Fitting a minibinder to a TetR family regulator

This site on a TetR family transcriptional regulator from Mycobacteriales mixes hydrophobic helix surface with arginines and acidic residues, so a binder had to cover nonpolar groups without stranding polar ones. The starting design, a 78-residue minibinder, met it with two helices joined by a loop. All structures and effects on binding described here came from calculation, and none was measured.

Target: MPAAPRNPPRSPGRPASATREQVLDLARRSFLAGERVDVQAIAAELGLSRASVYRWFGSRDGLLGAVMAGEYETMIARADAHRRTKGAQRIVDVLNRVDRWMVASEAFRHYFDNEPVSGLRVLTAGDGPVQPRVVAAVEDLIARAEEQDGYRPPLDRGLLAYALVRLCEAFLYNDSVAGIRGDIDRLRAVQAALLGRSA

Starting design: SKEEEEKREKKLLLIRIIIDVVIVLIILFKKSKNGDSPDKRKEAIGILLELIDSRFKKYGDDDEVKIVKKILKYIMSS

The two are predicted to dock like this:
Amino acid sequence: MPAAPRNPPRSPGRPASATREQVLDLARRSFLAGERVDVQAIAAELGLSRASVYRWFGSRDGLLGAVMAGEYETMIARADAHRRTKGAQRIVDVLNRVDRWMVASEAFRHYFDNEPVSGLRVLTAGDGPVQPRVVAAVEDLIARAEEQDGYRPPLDRGLLAYALVRLCEAFLYNDSVAGIRGDIDRLRAVQAALLGRSA
Amino acid sequence: SKEEEEKREKKLLLIRIIIDVVIVLIILFKKSKNGDSPDKRKEAIGILLELIDSRFKKYGDDDEVKIVKKILKYIMSS
Repeated sequence: MPAAPRNPPRSPGRPASATREQVLDLARRSFLAGERVDVQAIAAELGLSRASVYRWFGSRDGLLGAVMAGEYETMIARADAHRRTKGAQRIVDVLNRVDRWMVASEAFRHYFDNEPVSGLRVLTAGDGPVQPRVVAAVEDLIARAEEQDGYRPPLDRGLLAYALVRLCEAFLYNDSVAGIRGDIDRLRAVQAALLGRSA
Repeated sequence: SKEEEEKREKKLLLIRIIIDVVIVLIILFKKSKNGDSPDKRKEAIGILLELIDSRFKKYGDDDEVKIVKKILKYIMSS
């Protein structure tokens, strides 16, 4: 059976509709290019008011948070899809790979260099646009290891995910450290200790 | 000023991160007390103590940092 056809293309000169995802996609491209995310410019390109964008995301920080949380979610899923280990080691390896990606990211480095206070607030606030989603993604990873590998976390899953994420914040966002390779190795060691041994 | 306000906000955010690290240290220390004390747990505690000490040196003797230091000393003096 052939798939149902998609809607036909719309007339030139007016977008069919602008969606929350289209705003997010433009913001993501600007962020990844090392450019300042400009809500007014994004809204204008999509034929939206700034008010419409703010209605969806709350603020520029909310939009940036959605981009960064989405990047994290993508990277954790990708790392887990390519995993070669199980249980606690799977979780450690996945988090380590995501951490290395974050440290190597020109986009994140550029953002932190240009907007250090805003960046720290956006990424780490417990009621902000990033940290709760990152914790949820890590909690889901732990749950997958429980279900698929028989991993038995030594702590409540939610508390463990929260602790792992706060450790990441401490080692990677430390103003005095500059987010470097040695800190990733120490972070891995502490997270591994918290996750415990498999069997 | 704006610059002074930003410095203060950044400091408070970093202090909060230190408090979160202390919480993780308490968890790891409690697990060590239960008689299952692998070398990795001791290593992790050492790493966290080093991180905390580095942060205390950076931020000086602010009242918040002093309180965190006192709490940590109390917990570690088992």

The first mutant put glutamine in place of the binder's Ile17, isoleucine in place of Val24 and glutamate in place of Asp39. Predicted affinity increased. Gln17 kept the packing on the target's Ala170 and added hydrogen bonds to the backbone of Glu169 and Tyr173. Ile24 still covered the target's Ala163 and Leu167 but also reached Leu194, while position 39 made no lasting contact. Either gain could have mattered, and all three changes were carried forward.

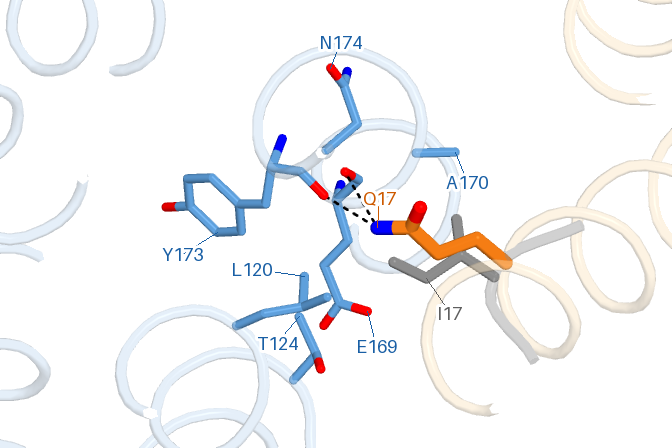
Glutamine in place of Ile17 near target Glu169, Ala170 and Tyr173, with the old side chain gray, the new one orange and target residues blue. Throughout, dashed lines are the polar contacts of just the one model drawn; the description keeps to bonds found in a majority of the models.

Glutamine in place of Glu9, tryptophan in place of Arg16 and methionine in place of Leu28 were disfavored by the calculation. Each gave something up on the target: position 9 its salt bridge to Arg121, position 16 its hydrogen bonds to Thr124, and position 28 its packing on Ala193.

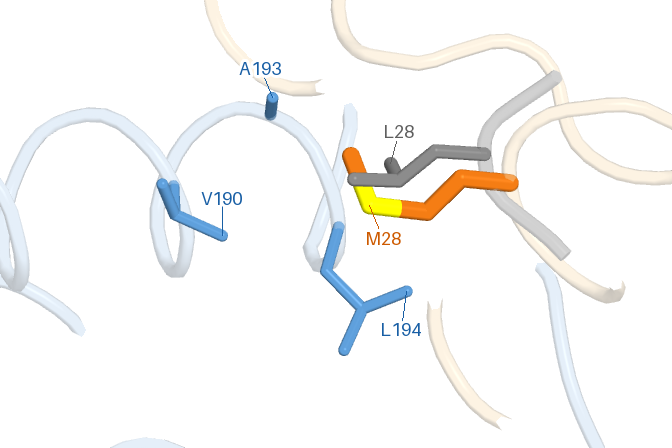
Methionine in place of Leu28, beside target Val190, Ala193 and Leu194.

Leucine in place of Ala44 with phenylalanine in place of Leu51 was computed to be very unfavorable, and no reliable complex emerged. The original residues lay against the target's Val190 and Phe171, respectively, where there may have been no room for extra bulk.

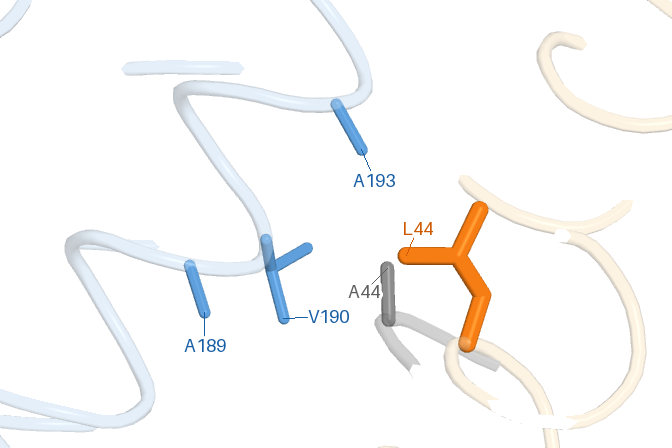
Leucine in place of Ala44, beside target Ala189, Val190 and Ala193.

Glutamate in place of Asp20 and asparagine in place of Asp36 left predicted affinity about the same. The longer acid kept the salt bridge to the target's Arg166 and hydrogen-bonded to Tyr162, while Asn36 bonded to the backbone of the target's Ala193. These extra contacts brought no evident gain, and the changes were not kept.

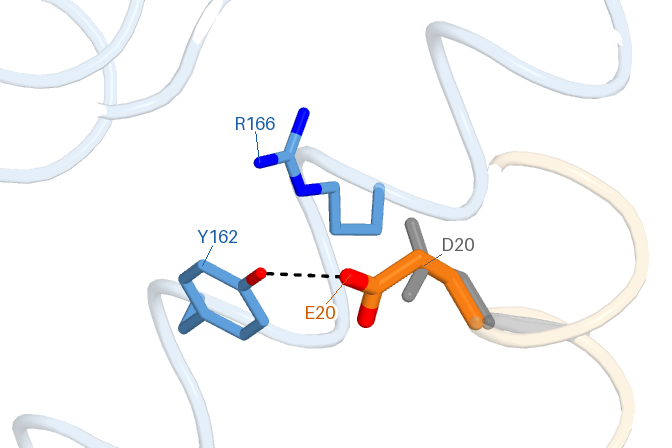
Glutamate in place of Asp20, beside target Tyr162 and Arg166.

With valine in place of Gln17 and glutamate in place of Asp36, predicted affinity decreased sharply. Position 36 only grazed the target's Arg197 either way. Valine still packed on the target's Ala170 but had no amide to bond with the nearby backbone, which seemed the likelier cause.

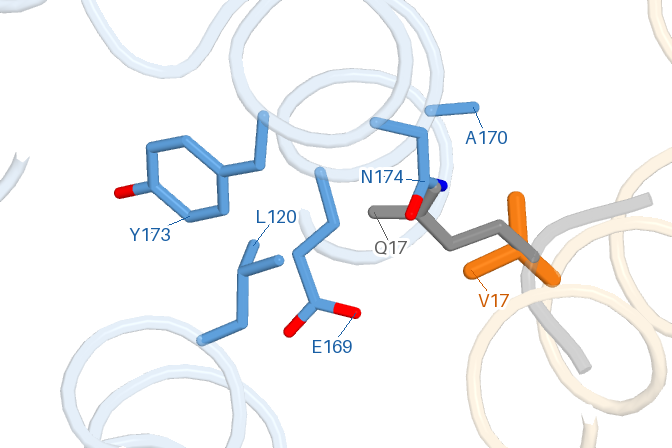
Valine in place of Gln17, beside target Glu169, Ala170 and Tyr173.

Aspartate in place of Glu6, lysine in place of Val21 and glutamate in place of Lys40 were strongly disfavored by the calculation, leaving the binder's placement uncertain. The old residues had only brushed the target, so lost contacts explained little. Lys21 may have pushed a charge against the nonpolar surface at the target's Ala170.

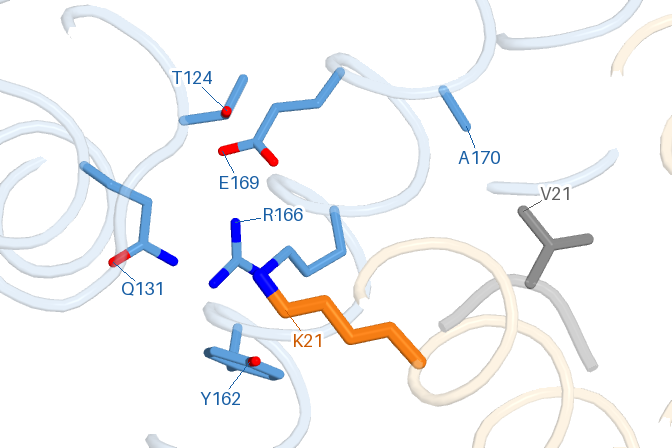
Lysine in place of Val21, overlaid on the earlier pose near target Arg166, Glu169 and Ala170.

Asparagine in place of Gln17, isoleucine in place of Glu43 and methionine in place of Leu48 were predicted to be very harmful, with no dependable binding mode. Asparagine, one carbon shorter, may have fallen short of the backbone that glutamine reached. Leu48 had also packed on the target's Phe171 and Val190, so the blame could not be assigned.

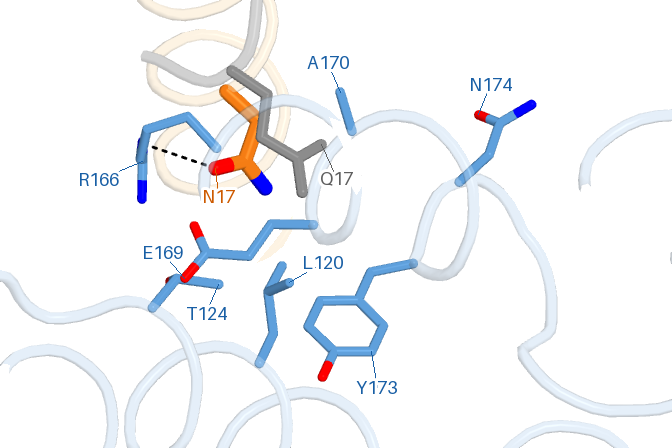
Asparagine in place of Gln17, beside target Glu169, Ala170 and Tyr173.

The next mutant had alanine in place of Glu9, tyrosine in place of Glu43 and glutamine in place of Ile47. Predicted affinity decreased steeply, and the complex could not be modelled with confidence. It removed the acid paired with the target's Arg121 and put a polar group where isoleucine had covered the target's Phe171, Arg186 and Val190.

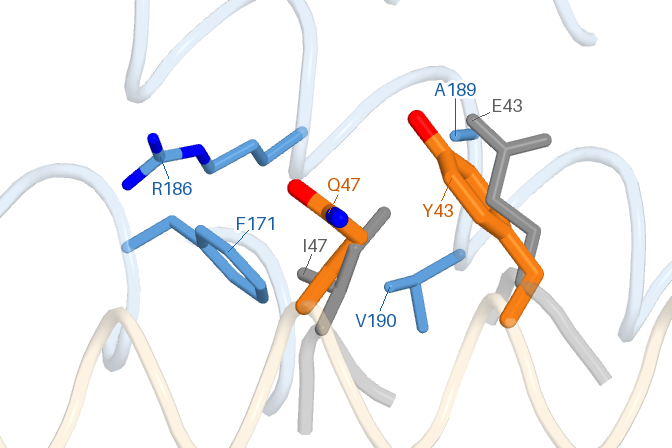
Glutamine in place of Ile47 and tyrosine in place of Glu43, near target Phe171, Arg186, Ala189 and Val190.

Leucine in place of Ile47 with histidine in place of Glu50 was computed to be highly unfavorable, again without a reliable pose. Leucine branches differently and may have fitted poorly between the target's Phe171 and Val190. Histidine could not replace the salt bridge to the target's Arg186.

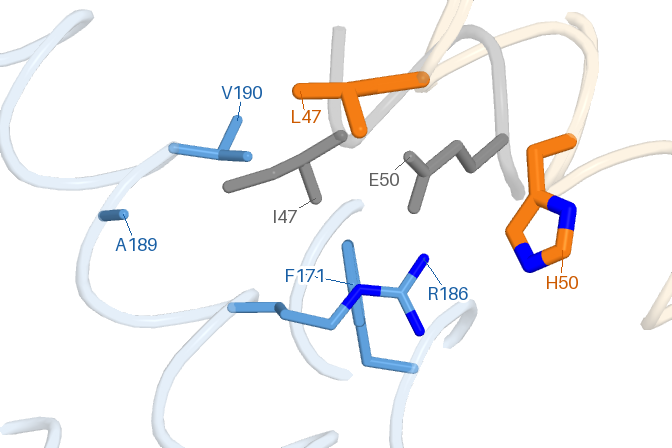
Leucine in place of Ile47 and histidine in place of Glu50, overlaid on the earlier pose near target Phe171, Arg186 and Val190.

Proline in place of Asp36 and glutamine in place of Glu50 were favored by the calculation. Pro36 packed on the target's Ala193, and the binder's Asn34 gained a backbone hydrogen bond with the target's Arg197, perhaps because proline steadied the loop. Gln50 met the target's Arg186 with a hydrogen bond, so a salt bridge there appeared dispensable. This became the best design so far.

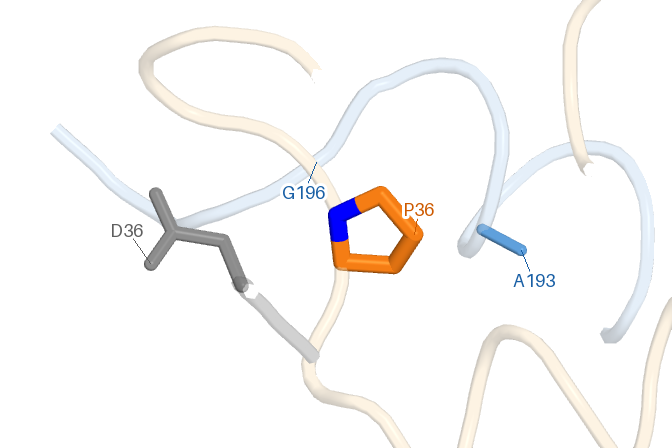
Proline in place of Asp36 near target Ala193 and Gly196, with the old binder overlaid on the new pose.

Tyrosine in place of Lys10, aspartate in place of Gln50 and valine in place of Tyr59 were predicted to be harmless but no real help, and were set aside. Tyr10 spread over the target's Val117, Leu120 and Asp175, hydrogen-bonding to the last, and Asp50 restored the salt bridge to Arg186. The binder's Leu48 left the target's Phe171, however, and Val59 lost a faint contact with Asp175, possibly offsetting the gains.

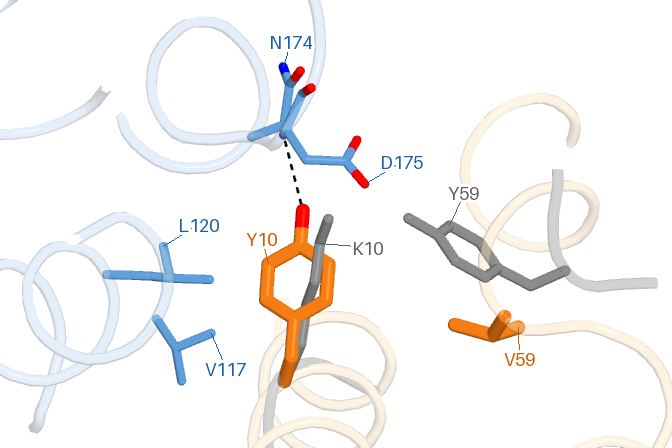
Tyrosine in place of Lys10 and valine in place of Tyr59, near target Val117, Leu120 and Asp175.

Proline in place of Ala44 with glutamine in place of Leu51 was strongly disfavored by the calculation, and no convincing complex formed. Proline lacks the backbone NH that a helix needs, and may have distorted the second helix where it met the target's Val190. Glutamine made the contact with the target's Phe171 more polar.

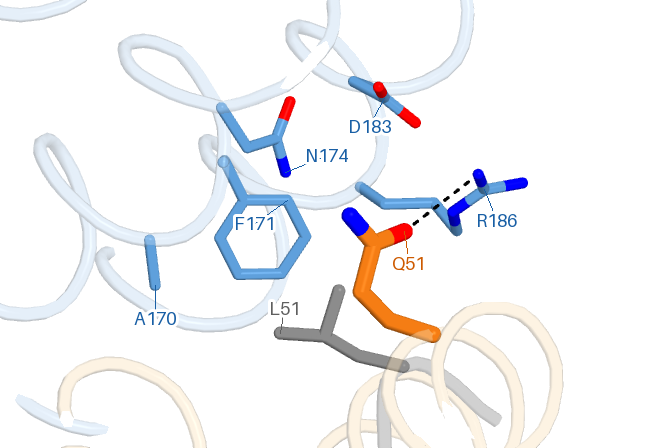
Glutamine in place of Leu51, near target Ala170, Phe171 and Arg186.

With leucine in place of Val21, alanine in place of Lys42 and glutamine in place of Leu51, predicted affinity increased. Leu21 packed on the target's Ala170, which valine had only skimmed, while position 42 had no stable contact. Gln51 still lay against the target's Phe171, pointing to proline as the previous mutant's problem. The binder's Tyr59 also gained a hydrogen bond to the target's Asp175. This became the best design so far.

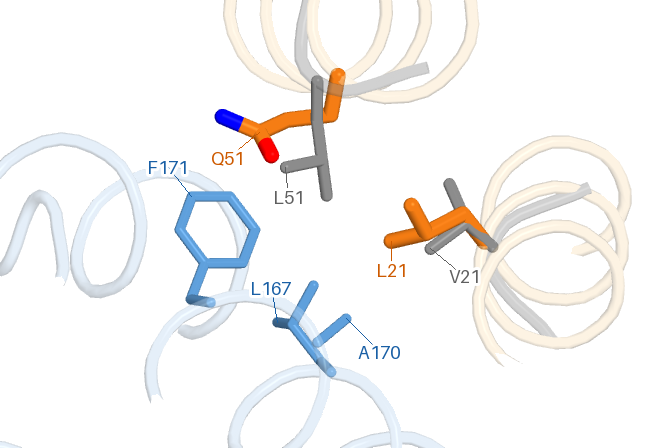
Glutamine in place of Leu51 and leucine in place of Val21, near target Leu167, Ala170 and Phe171.

Phenylalanine in place of Lys33, serine in place of Leu48 and glutamine in place of Lys58 were computed to be very unfavorable, leaving no trustworthy pose. Lys33 had been marginal, but Leu48 had covered the target's Val190 and Lys58 had paired with its Asp175. A small polar residue and a neutral amide were probably poor substitutes.

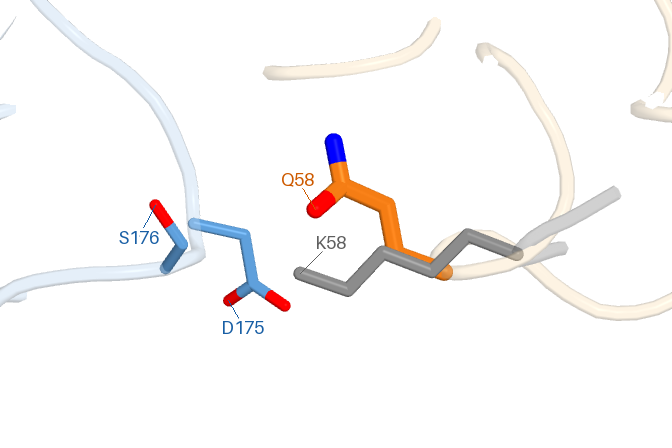
Glutamine in place of Lys58, overlaid on the earlier pose near target Asp175 and Ser176.

Serine in place of Gly35, leucine in place of Gln51 and glutamate in place of Asp62 were predicted to be harmful. Position 51 packed on the target's Phe171 either way, and position 62 made no lasting contact. The loop lost hydrogen bonds from position 35 to the target's Arg197 and from Asn34 to the target's Arg152 backbone, suggesting that it relied on a conformation easier for glycine.

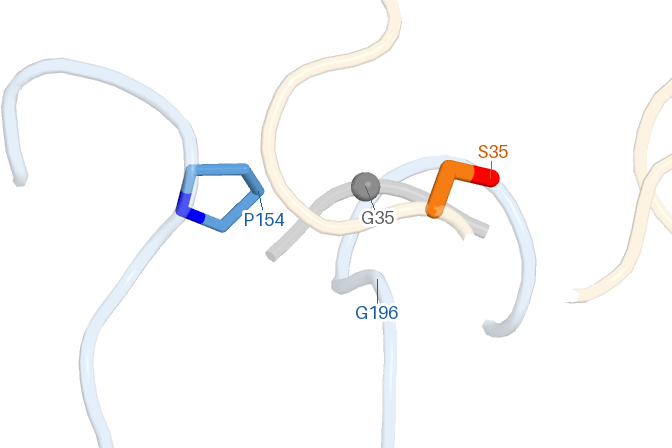
Serine in place of Gly35, near target Pro154 and Gly196.

Tryptophan in place of Glu9, isoleucine in place of Leu28 and tryptophan in place of Pro36 caused a large decrease in predicted affinity. Both tryptophans found more target surface, but the salt bridge to Arg121 was gone and Ile28 no longer reached Ala193. The binder's Asn34 also lost its bonds to the target's Arg152 and Arg197. Added bulk apparently could not repay those losses.

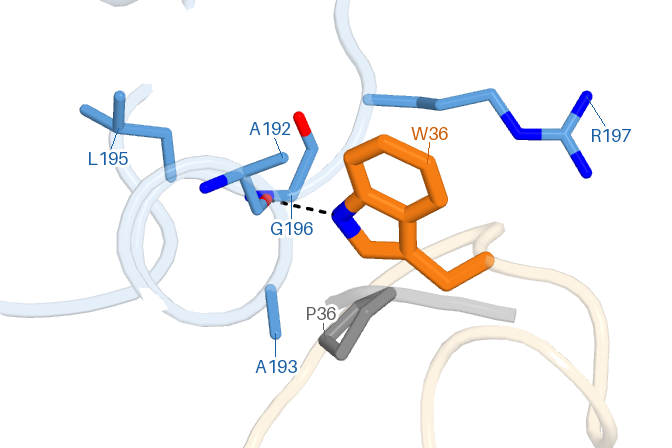
Tryptophan in place of Pro36, near target Ala193, Gly196 and Arg197.

Asparagine in place of Asp20, glycine in place of Asn34 and arginine in place of Leu48 were heavily disfavored by the calculation, and the pose became unreliable. The mutant removed the charge paired with the target's Arg166, altered a loop anchor and set a charge where leucine had met the target's Val190. Any of these might have sufficed.

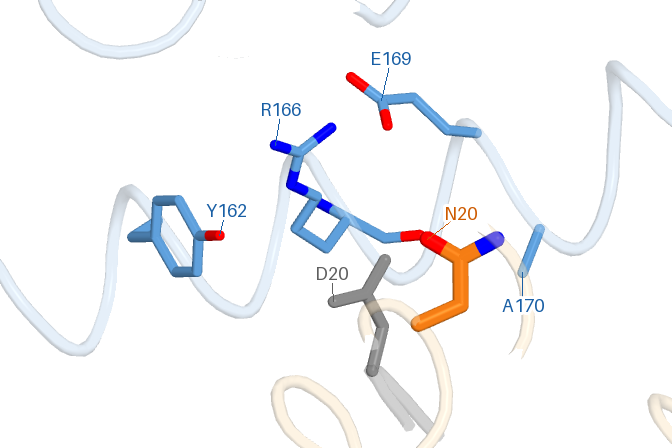
Asparagine in place of Asp20, overlaid on the earlier pose near target Tyr162, Arg166 and Glu169.

The best design overall was the mutant that introduced Leu21, Ala42 and Gln51, on top of Gln17, Ile24, Pro36, Glu39 and Gln50. Its interface was modelled with confidence, and its predicted affinity was far above that of the start.

Final design: SKEEEEKREKKLLLIRQIIDLVIILIILFKKSKNGPSPEKRAEAIGILLQQIDSRFKKYGDDDEVKIVKKILKYIMSS

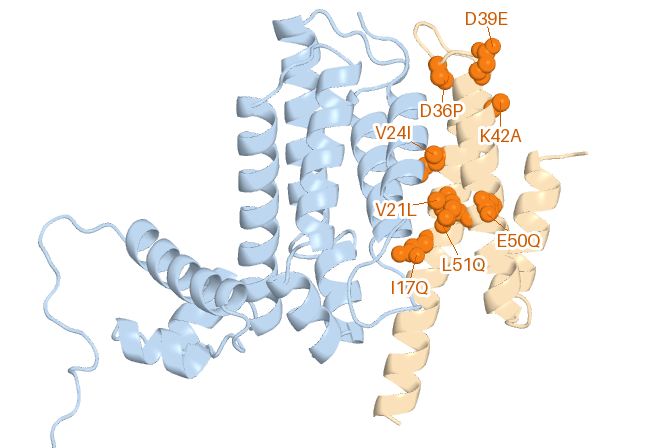
The final complex, with the target pale blue, the binder pale orange and the side chains that differ from the start as orange spheres.

Changes always came in groups, so the preferences at single positions remained inferences. On the first helix, the predictions favored glutamine at 17 to reach the target's backbone, and aliphatic residues at 21, 24 and 28 over the target's Ala170, Leu167 and Leu194. They favored acids at 9 and 20 opposite the target's Arg121 and Arg166. In the loop, they favored Asn34, Gly35 and Pro36 against the target's Arg152, Arg197 and Ala193.

On the second helix, the predictions favored a small Ala44 with hydrophobic Ile47 and Leu48 around the target's Val190, and lysine at 58 opposite its Asp175. Glutamine was accepted at 50 and 51. The calculations argued against bulk or proline at 44, polar or charged groups at 21, 47 and 48, shorter residues at 17, and large aromatics that came at the cost of salt bridges or backbone hydrogen bonds.